Interviewer: The target is DNA-3-methyladenine glycosylase II from the FCB group.

Target sequence: MRRLTHKTLLLGVSELCFVDRDLARIVSRHGPPPLWARRPGYASLVRVILEQQVSLASAAAVYDRLRSAAGHVTPQAVIRIGESGLRQLGFTRQKAGYTHDIAKSIASGGLDLSAIARADDAVARTMLLKVRGIGPWTADIYRLMMLRRPDVWPDGDLALAEAVRRLRRLKSRPSTERQRQIASAWTPWRAVAARILWHFYLAEVGAPQRTD

Starting minibinder: MRELEREMDDFVRELRRNGDDLLADVFEMLSRELADYFRRNRESDEEMYRHLREHLDRNERHYRQQ

Predicted starting complex, target first:
């Protein structure tokens, strides 16, 4: 399995447009989506944990305080700061526990992010889901943005649920199971489809809220 | 490279003759994006040809299966 590059993203976008006219309309109107690649590793995983159930702005504020305290967001630095220190920086109790436990697991060799990155996608997902604090959404975002796997459909993403509702003119947001059924038609490029739909969401659903 | 460009132009004309201006527009846009990427990054003409060939062949196959 090859990870997405800018080149393979464009190939996937093209293929999807030729198999799904609704996606083609988005791309015709808004252009191809960005790759939105993030570096794999502990620091990026901490960012995704902080983003759980809160605004990106709120998560970024907490992450910036952690970066200032740690210098570099590494397992060793987080262990030094400690769970109590993370809470003083603005982590919730649960997120501080998850973040600290993950750091300890990496330091002890119990969690190997490099092994996860090398694994095939199904194994990588299983390995991520075994980690306390990593649910389906966090595992899927990590695989999609950090590992750049081409055929990931993120479970539990509210923006994607709304985008799919609009794309298919559904009366209500589809369930996770219904989304998987709809997204199966986009195989082997489900992560590319997700990017097209996020691009659509940001351009048409989220954009009117800006006052610039 | 010229022959591929002619094949790509022929495919666009086929799409427009069939009334599929949406797909023609998307194919042209994405072909330009891909070619521009290779030129900006100074990648070899051989790599560009291979990816543009794959782009055309895959899209033709999907279109003609419908």
């Amino acid at each position: 399995m090859r990870r997405l590059t800018h080149k393979t993203l464009l190939l996937g976008v093209s293929e999807l447009c030729f198999v799904d006219r609704d996606l083609a309309r988005i791309v015709s109107r808004h252009g191809p989506p960005p790759l939105w690649a993030r570096r794999p590793g502990y620091a990026s995983l901490v960012r995704v944990i902080l983003e759980q159930q809160v605004s990106l702005a709120s998560a970024a504020a907490v992450y910036d305080r952690l970066r200032s305290a740690a210098g570099h967001v590494t397992p060793q630095a987080v262990i030094r700061i400690g769970e109590s220190g993370l809470r003083q920086l603005g982590f919730t109790r649960q997120k501080a526990g998850y973040t600290h436990d993950i750091a300890k697991s990496i330091a002890s060799g119990g969690l190997d992010l490099s092994a996860i990155a090398r694994a095939d996608d199904a194994v990588a997902r299983t390995m991520l889901l075994k980690v306390r604090g990593i649910g389906p959404w966090t595992a899927d975002i990590y695989r999609l943005m950090m590992l750049r796997r081409p055929d990931v459909w993120p479970d539990g993403d509210l923006a994607l649920a709304e985008a799919v509702r609009r794309l298919r003119r559904l009366k209500s947001r589809p369930s996770t199971e219904r989304q998987r059924q709809i997204a199966s038609a986009w195989t082997p490029w489900r992560a590319v489809a997700a990017r097209i739909l996020w691009h659509f969401y940001l351009a048409e659903v989220g954009a009117p809220q800006r006052t610039d | 490279m010229r022959e591929l460009e002619r094949e790509m132009d022929d495919f666009v004309r086929e799409l427009r003759r069939n009334g599929d201006d949406l797909l023609a527009d998307v194919f042209e846009m994405l072909s330009r994006e891909l070619a521009d990427y290779f030129r900006r990054n100074r990648e070899s003409d051989e790599e560009m040809y291979r990816h543009l060939r794959e782009h055309l062949d895959r899209n033709e196959r999907h279109y003609r299966q419908q």

Designer: All structures and binding effects discussed here are predicted, not measured.

Interviewer: Does the L30→M + N59→M variant bind more tightly than the starting design?

Designer: Yes, it is predicted to, and it becomes the current lead. In the binder's second helix, M30 keeps leucine's contacts with target V13, S14 and P32 and also reaches L10. In the third, M59 trades a hydrogen bond to target S14 for packing against S14 and E15, still touching F18. Broader packing may explain the gain, though either substitution could be responsible.

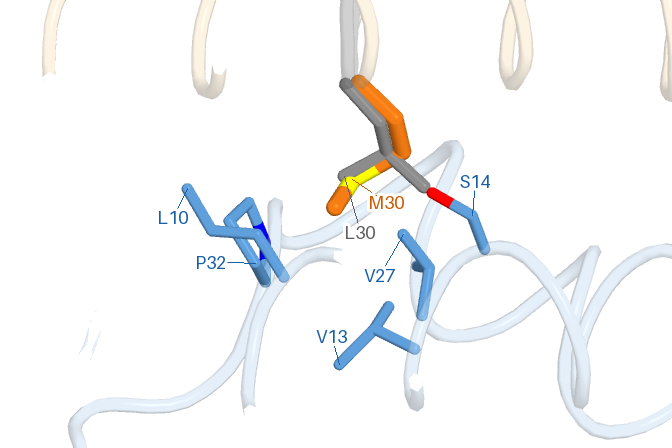
L30→M beside target L10, V13, S14 and P32, with the old side chain gray, the new one orange and target residues blue. Dashes in these pictures mark polar contacts in a single prediction; some don't hold up in repeat predictions, and the text doesn't count them.

Interviewer: With L22→V + R58→Y, would binding suffer?

Designer: Yes, predicted binding suffers badly. V22, early in the second helix, still meets target A24 and R25. Y58, in the third, lies against target E15 but cannot form arginine's salt bridge, a plausible source of the loss.

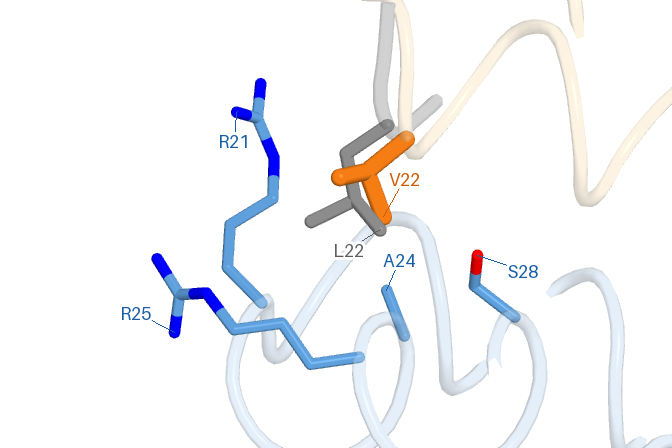
L22→V near target R21, A24, R25 and S28.

Interviewer: Where does E33→A + Q65→R stand relative to the current lead?

Designer: Level in the predictions, so neither is kept. In the second helix, A33 retains target L10 but gives up P32, while position 65, near the binder's end, has no lasting contact before or after. Glutamate's charge seems dispensable at 33.

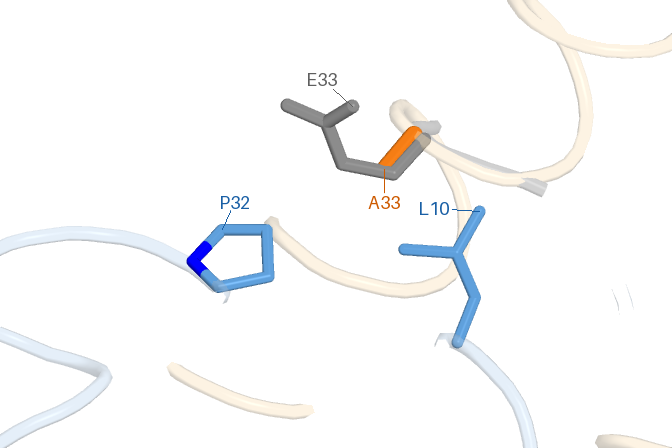
E33→A with target L10 and P32.

Interviewer: Does L23→D + F38→D bind more tightly?

Designer: No, computed binding is far weaker. Both second-helix aspartates form salt bridges, D23 with target R21 and D38 with target K7, replacing hydrophobic packing. But the binder shifts, and target F18 loses its contacts with binder positions 11, 23 and 27. The new charge pairs apparently cannot repay that loss.

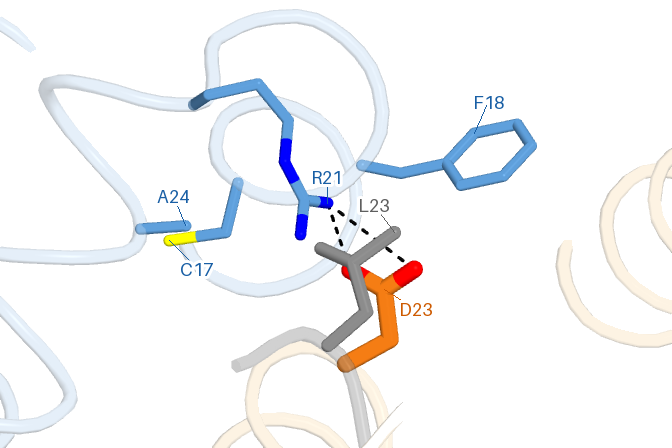
L23→D among target C17, F18, R21 and A24.

Interviewer: Would M29→W + L34→M hurt binding?

Designer: Yes, severely, according to the prediction. In the second helix, M29 lies against target V27, S28 and G31, and L34 against target L10. The variant has no reliable bound arrangement, so crowding by tryptophan is only a guess.

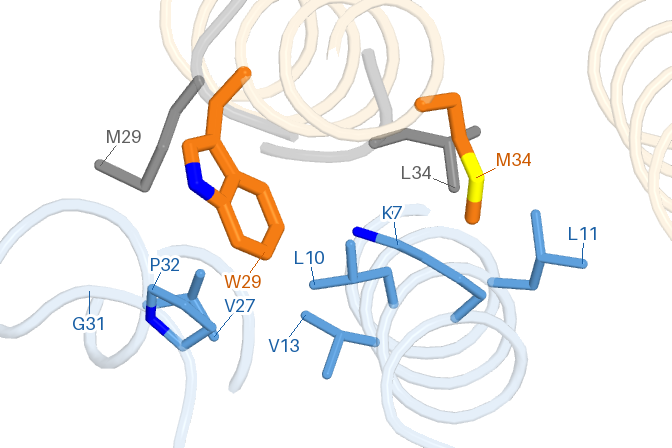
M29→W + L34→M near target L10, V27, G31 and P32.

Interviewer: How does L34→V + H62→E compare with the current lead?

Designer: It is predicted to fall far behind, and again cannot be placed with confidence. Valine shortens the side chain facing target L10. H62, in the third helix, hydrogen-bonds to target E15, so glutamate there might repel its former partner.

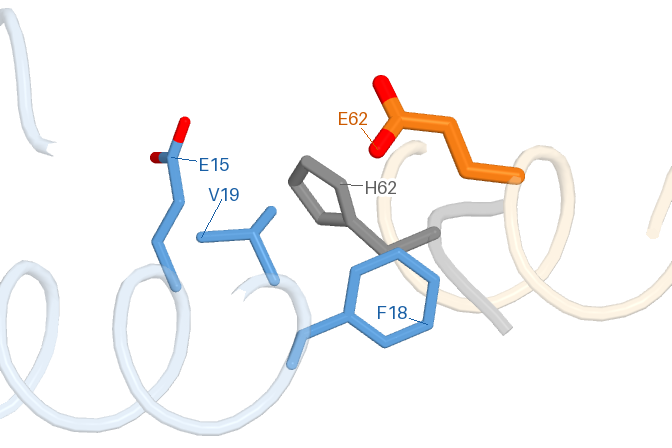
H62→E beside target E15, F18 and V19.

Interviewer: Is binding tighter with L22→E + H62→R?

Designer: No, it is modelled as much weaker. E22 gains a salt bridge to target R25 but leaves A24. R62 rests on target F18 rather than bonding to E15, and binder D20 and L23 both lose target R21. Charges that look complementary may be disturbing a better existing fit.

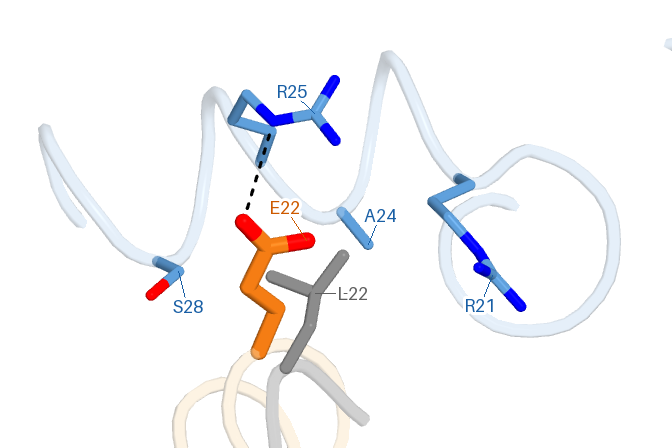
L22→E with target R21, A24, R25 and S28.

Interviewer: Would binding suffer with L23→D + Y37→T?

Designer: Yes, the predicted loss is large. This time D23 touches target F18 but loses R21. In the second helix, T37 hydrogen-bonds to target H6, where tyrosine packed against H6 and K7. Aspartate at 23 has now appeared in two poor variants, suggesting a cost to putting charge beside that aromatic ring.

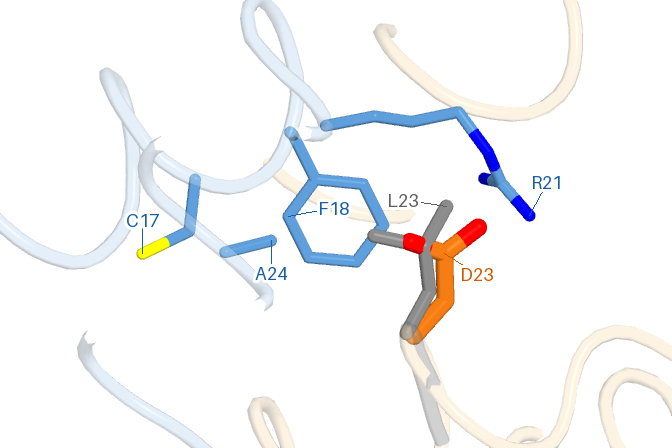
L23→D near target C17, F18, R21 and A24.

Interviewer: Where does E33→W + F38→Q stand?

Designer: Far behind in the predictions, with no dependable binding position. Tryptophan adds bulk where E33 meets target L10 and P32, and glutamine removes the ring lying against target K7. Either could matter, but there are no new contacts to judge by.

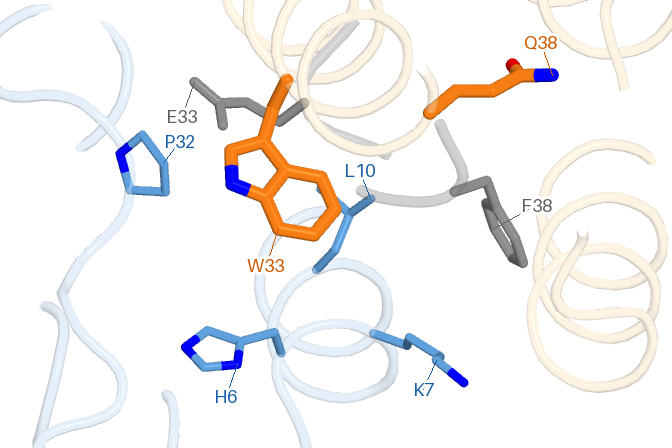
E33→W + F38→Q with target H6, K7, L10 and P32.

Interviewer: Does L23→R + M59→F tighten binding?

Designer: No, it is expected to be far weaker. R23 hydrogen-bonds to the backbone of target F18 but brings positive charge close to target R21. F59 keeps target S14 and F18 and loses E15. Binder F11 and F27 also lose F18, so disruption of that hydrophobic cluster is a likely contributor.

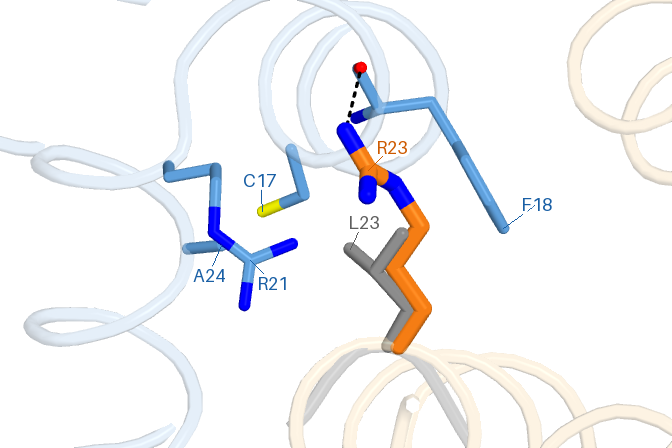
L23→R beside target C17, F18, R21 and A24.

Interviewer: Would E33→D + L34→R cost any binding?

Designer: Yes, a great deal in the model. The shorter D33 only grazes target L10 and P32. R34 reaches target L10 and L11, but sets a charge against two leucines. That mismatch may outweigh the salt bridges that binder E43 and E47 gain with target K7.

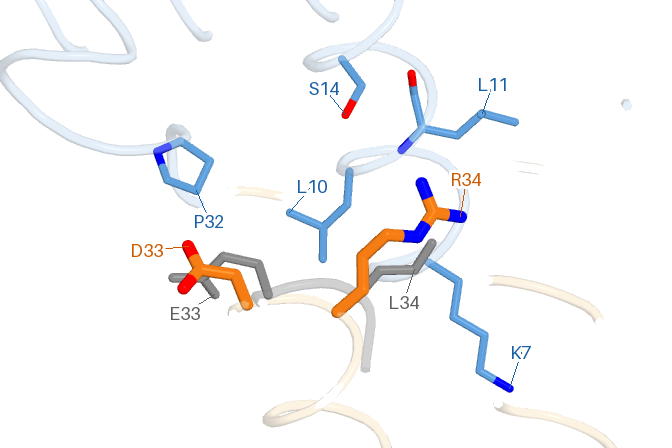
E33→D + L34→R near target K7, L10, L11 and P32.

Interviewer: Where does Y37→E + M59→A stand relative to the current lead?

Designer: Ahead in predicted binding, so it becomes the current lead. E37 packs against target H6 and L10 instead of H6 and K7, and A59 touches only target F18. Binder H55 regains a hydrogen bond to target S14, and binder E43 a salt bridge to K7, both lost in the first step. Alanine may leave room for H55, though the two substitutions' effects cannot be separated.

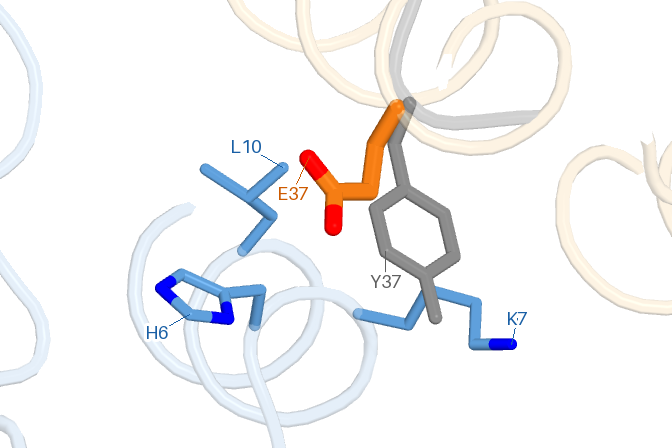
Y37→E with target H6, K7 and L10.

Interviewer: Does V26→S + A59→M bind more tightly?

Designer: No, predicted binding is weaker. In the second helix, V26 touches target C17, A24 and S28, whereas the smaller, polar serine keeps only C17. M59 again spreads over target S14, E15 and F18, and binder H55 again loses its bond to S14. That fits the crowding idea, although serine could account for the decline.

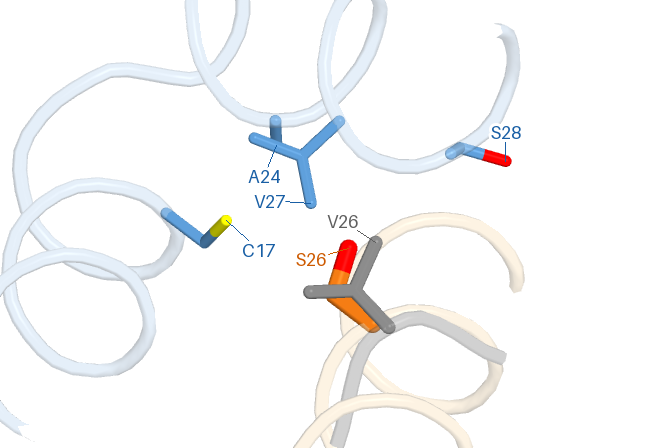
V26→S among target C17, A24, V27 and S28.

Interviewer: If F11→Y + E33→K were made, would binding suffer?

Designer: Yes, it is predicted to. K33 keeps target L10 and P32, but Y11, in the first helix, loses phenylalanine's contact with target F18, as do binder L15 and L23. The added hydroxyl may unsettle that nonpolar cluster.

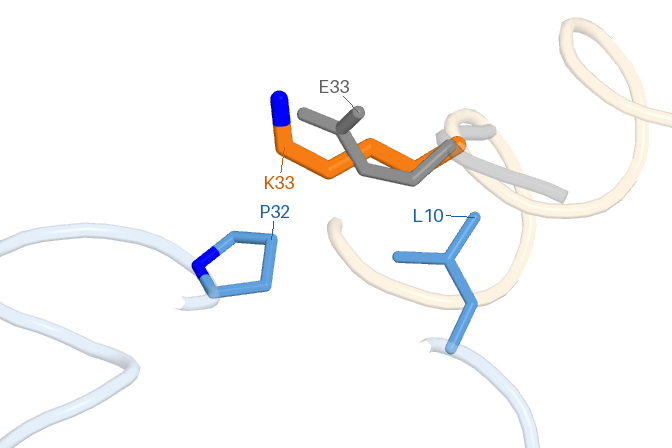
E33→K beside target L10 and P32.

Interviewer: How does E37→R + E43→D compare?

Designer: Level in computed binding, so the current lead stays. R37 keeps target H6 and exchanges L10 for K7. D43, in the loop after the second helix, preserves the salt bridge to target K7. Position 37 seems to accept either charge.

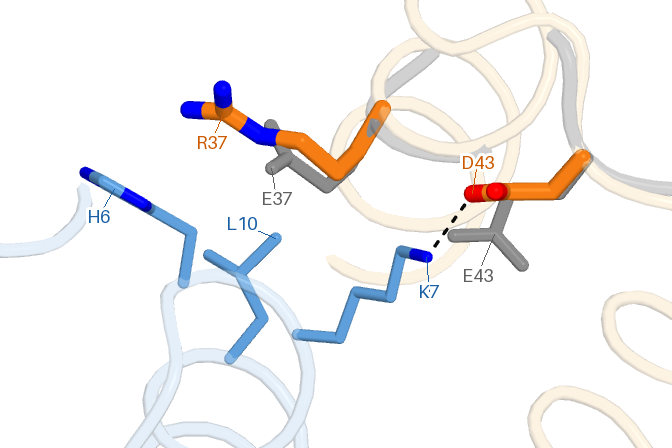
E37→R + E43→D with target H6, K7 and L10.

Interviewer: Does E33→Q + E43→D bind more tightly?

Designer: No, predicted binding is essentially unchanged, and neither is kept. Q33 covers target L10 and P32 as glutamate does, and D43 again pairs with target K7. Both conservative swaps appear to preserve what matters.

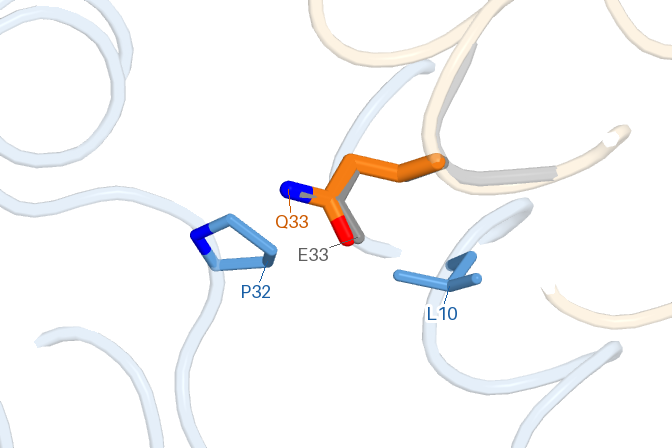
E33→Q near target L10 and P32.

Interviewer: Would L34→I + E54→L weaken binding?

Designer: No, it is predicted to improve, making this the current lead. I34 keeps target L10 but lets go of L11. In the third helix, L54 now packs against target L11, which glutamate hardly reached, and binder R61 gains a salt bridge to target E15. Nonpolar cover for L11 is a plausible benefit, though isoleucine may contribute.

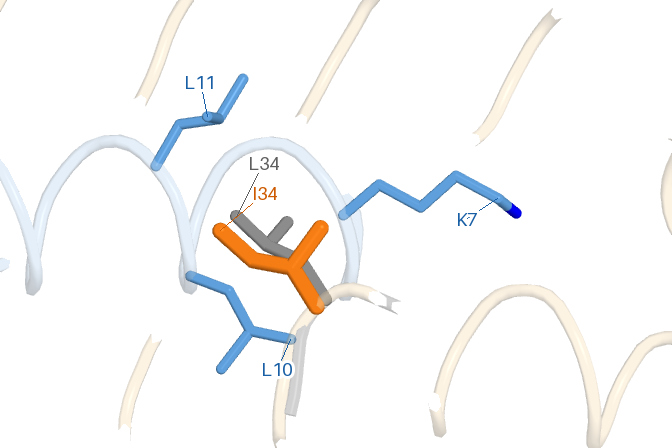
L34→I with target K7, L10 and L11.

Interviewer: Where does S31→T + H55→Q stand?

Designer: Level in the predictions, so neither is carried forward. Position 31, in the second helix, has no persistent target contact with either residue. Q55, in the third, keeps histidine's hydrogen bond to target S14, suggesting that either polar side chain serves.

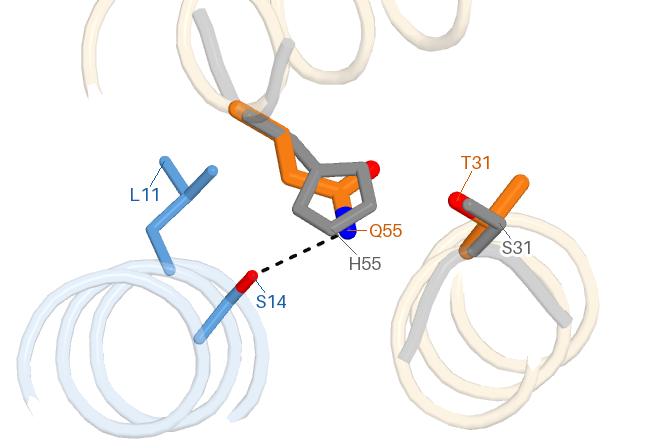
S31→T + H55→Q near target L11 and S14.

Interviewer: Which design is best overall?

Designer: The one carrying L30→M, L34→I, Y37→E, E54→L and N59→A. It is predicted to bind far better than the start, with a confidently modelled interface.

Final sequence: MRELEREMDDFVRELRRNGDDLLADVFEMMSREIADEFRRNRESDEEMYRHLRLHLDRAERHYRQQ

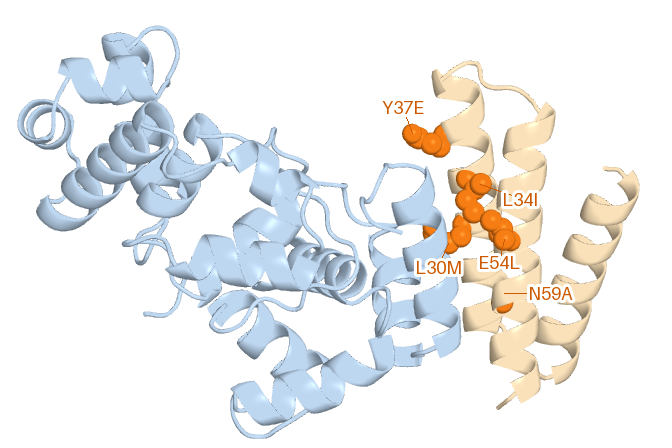
The final complex, with the target pale blue, the binder pale orange and side chains that differ from the start as orange spheres.

Interviewer: What does this target want from a binder?

Designer: The predictions favor a hydrophobic cluster around target F18, built from binder F11, L15, L23, F27 and Y63, with a small alanine at 59. They also favor nonpolar side chains along the rest of the site: binder L22 and V26 by target A24, M29 by V27 and S28, M30 and I34 on L10, L54 on L11, and F38 against K7.

Polar partners complete the modelled interface: acidic binder residues at 20 and 43 for target R21 and K7, binder R58, R61 and H62 for target E15, and histidine or glutamine at 55 for target S14. Binder positions 33 and 37 tolerate some variety.

Because substitutions came in pairs, the warnings are inferences. The predictions argue against charge at binder positions 23 or 34, polar replacements at 11, 26 or 38, tryptophan at 29 or 33, and giving up R58 or H62. Above all, they disfavor buying a salt bridge at the expense of hydrophobic packing.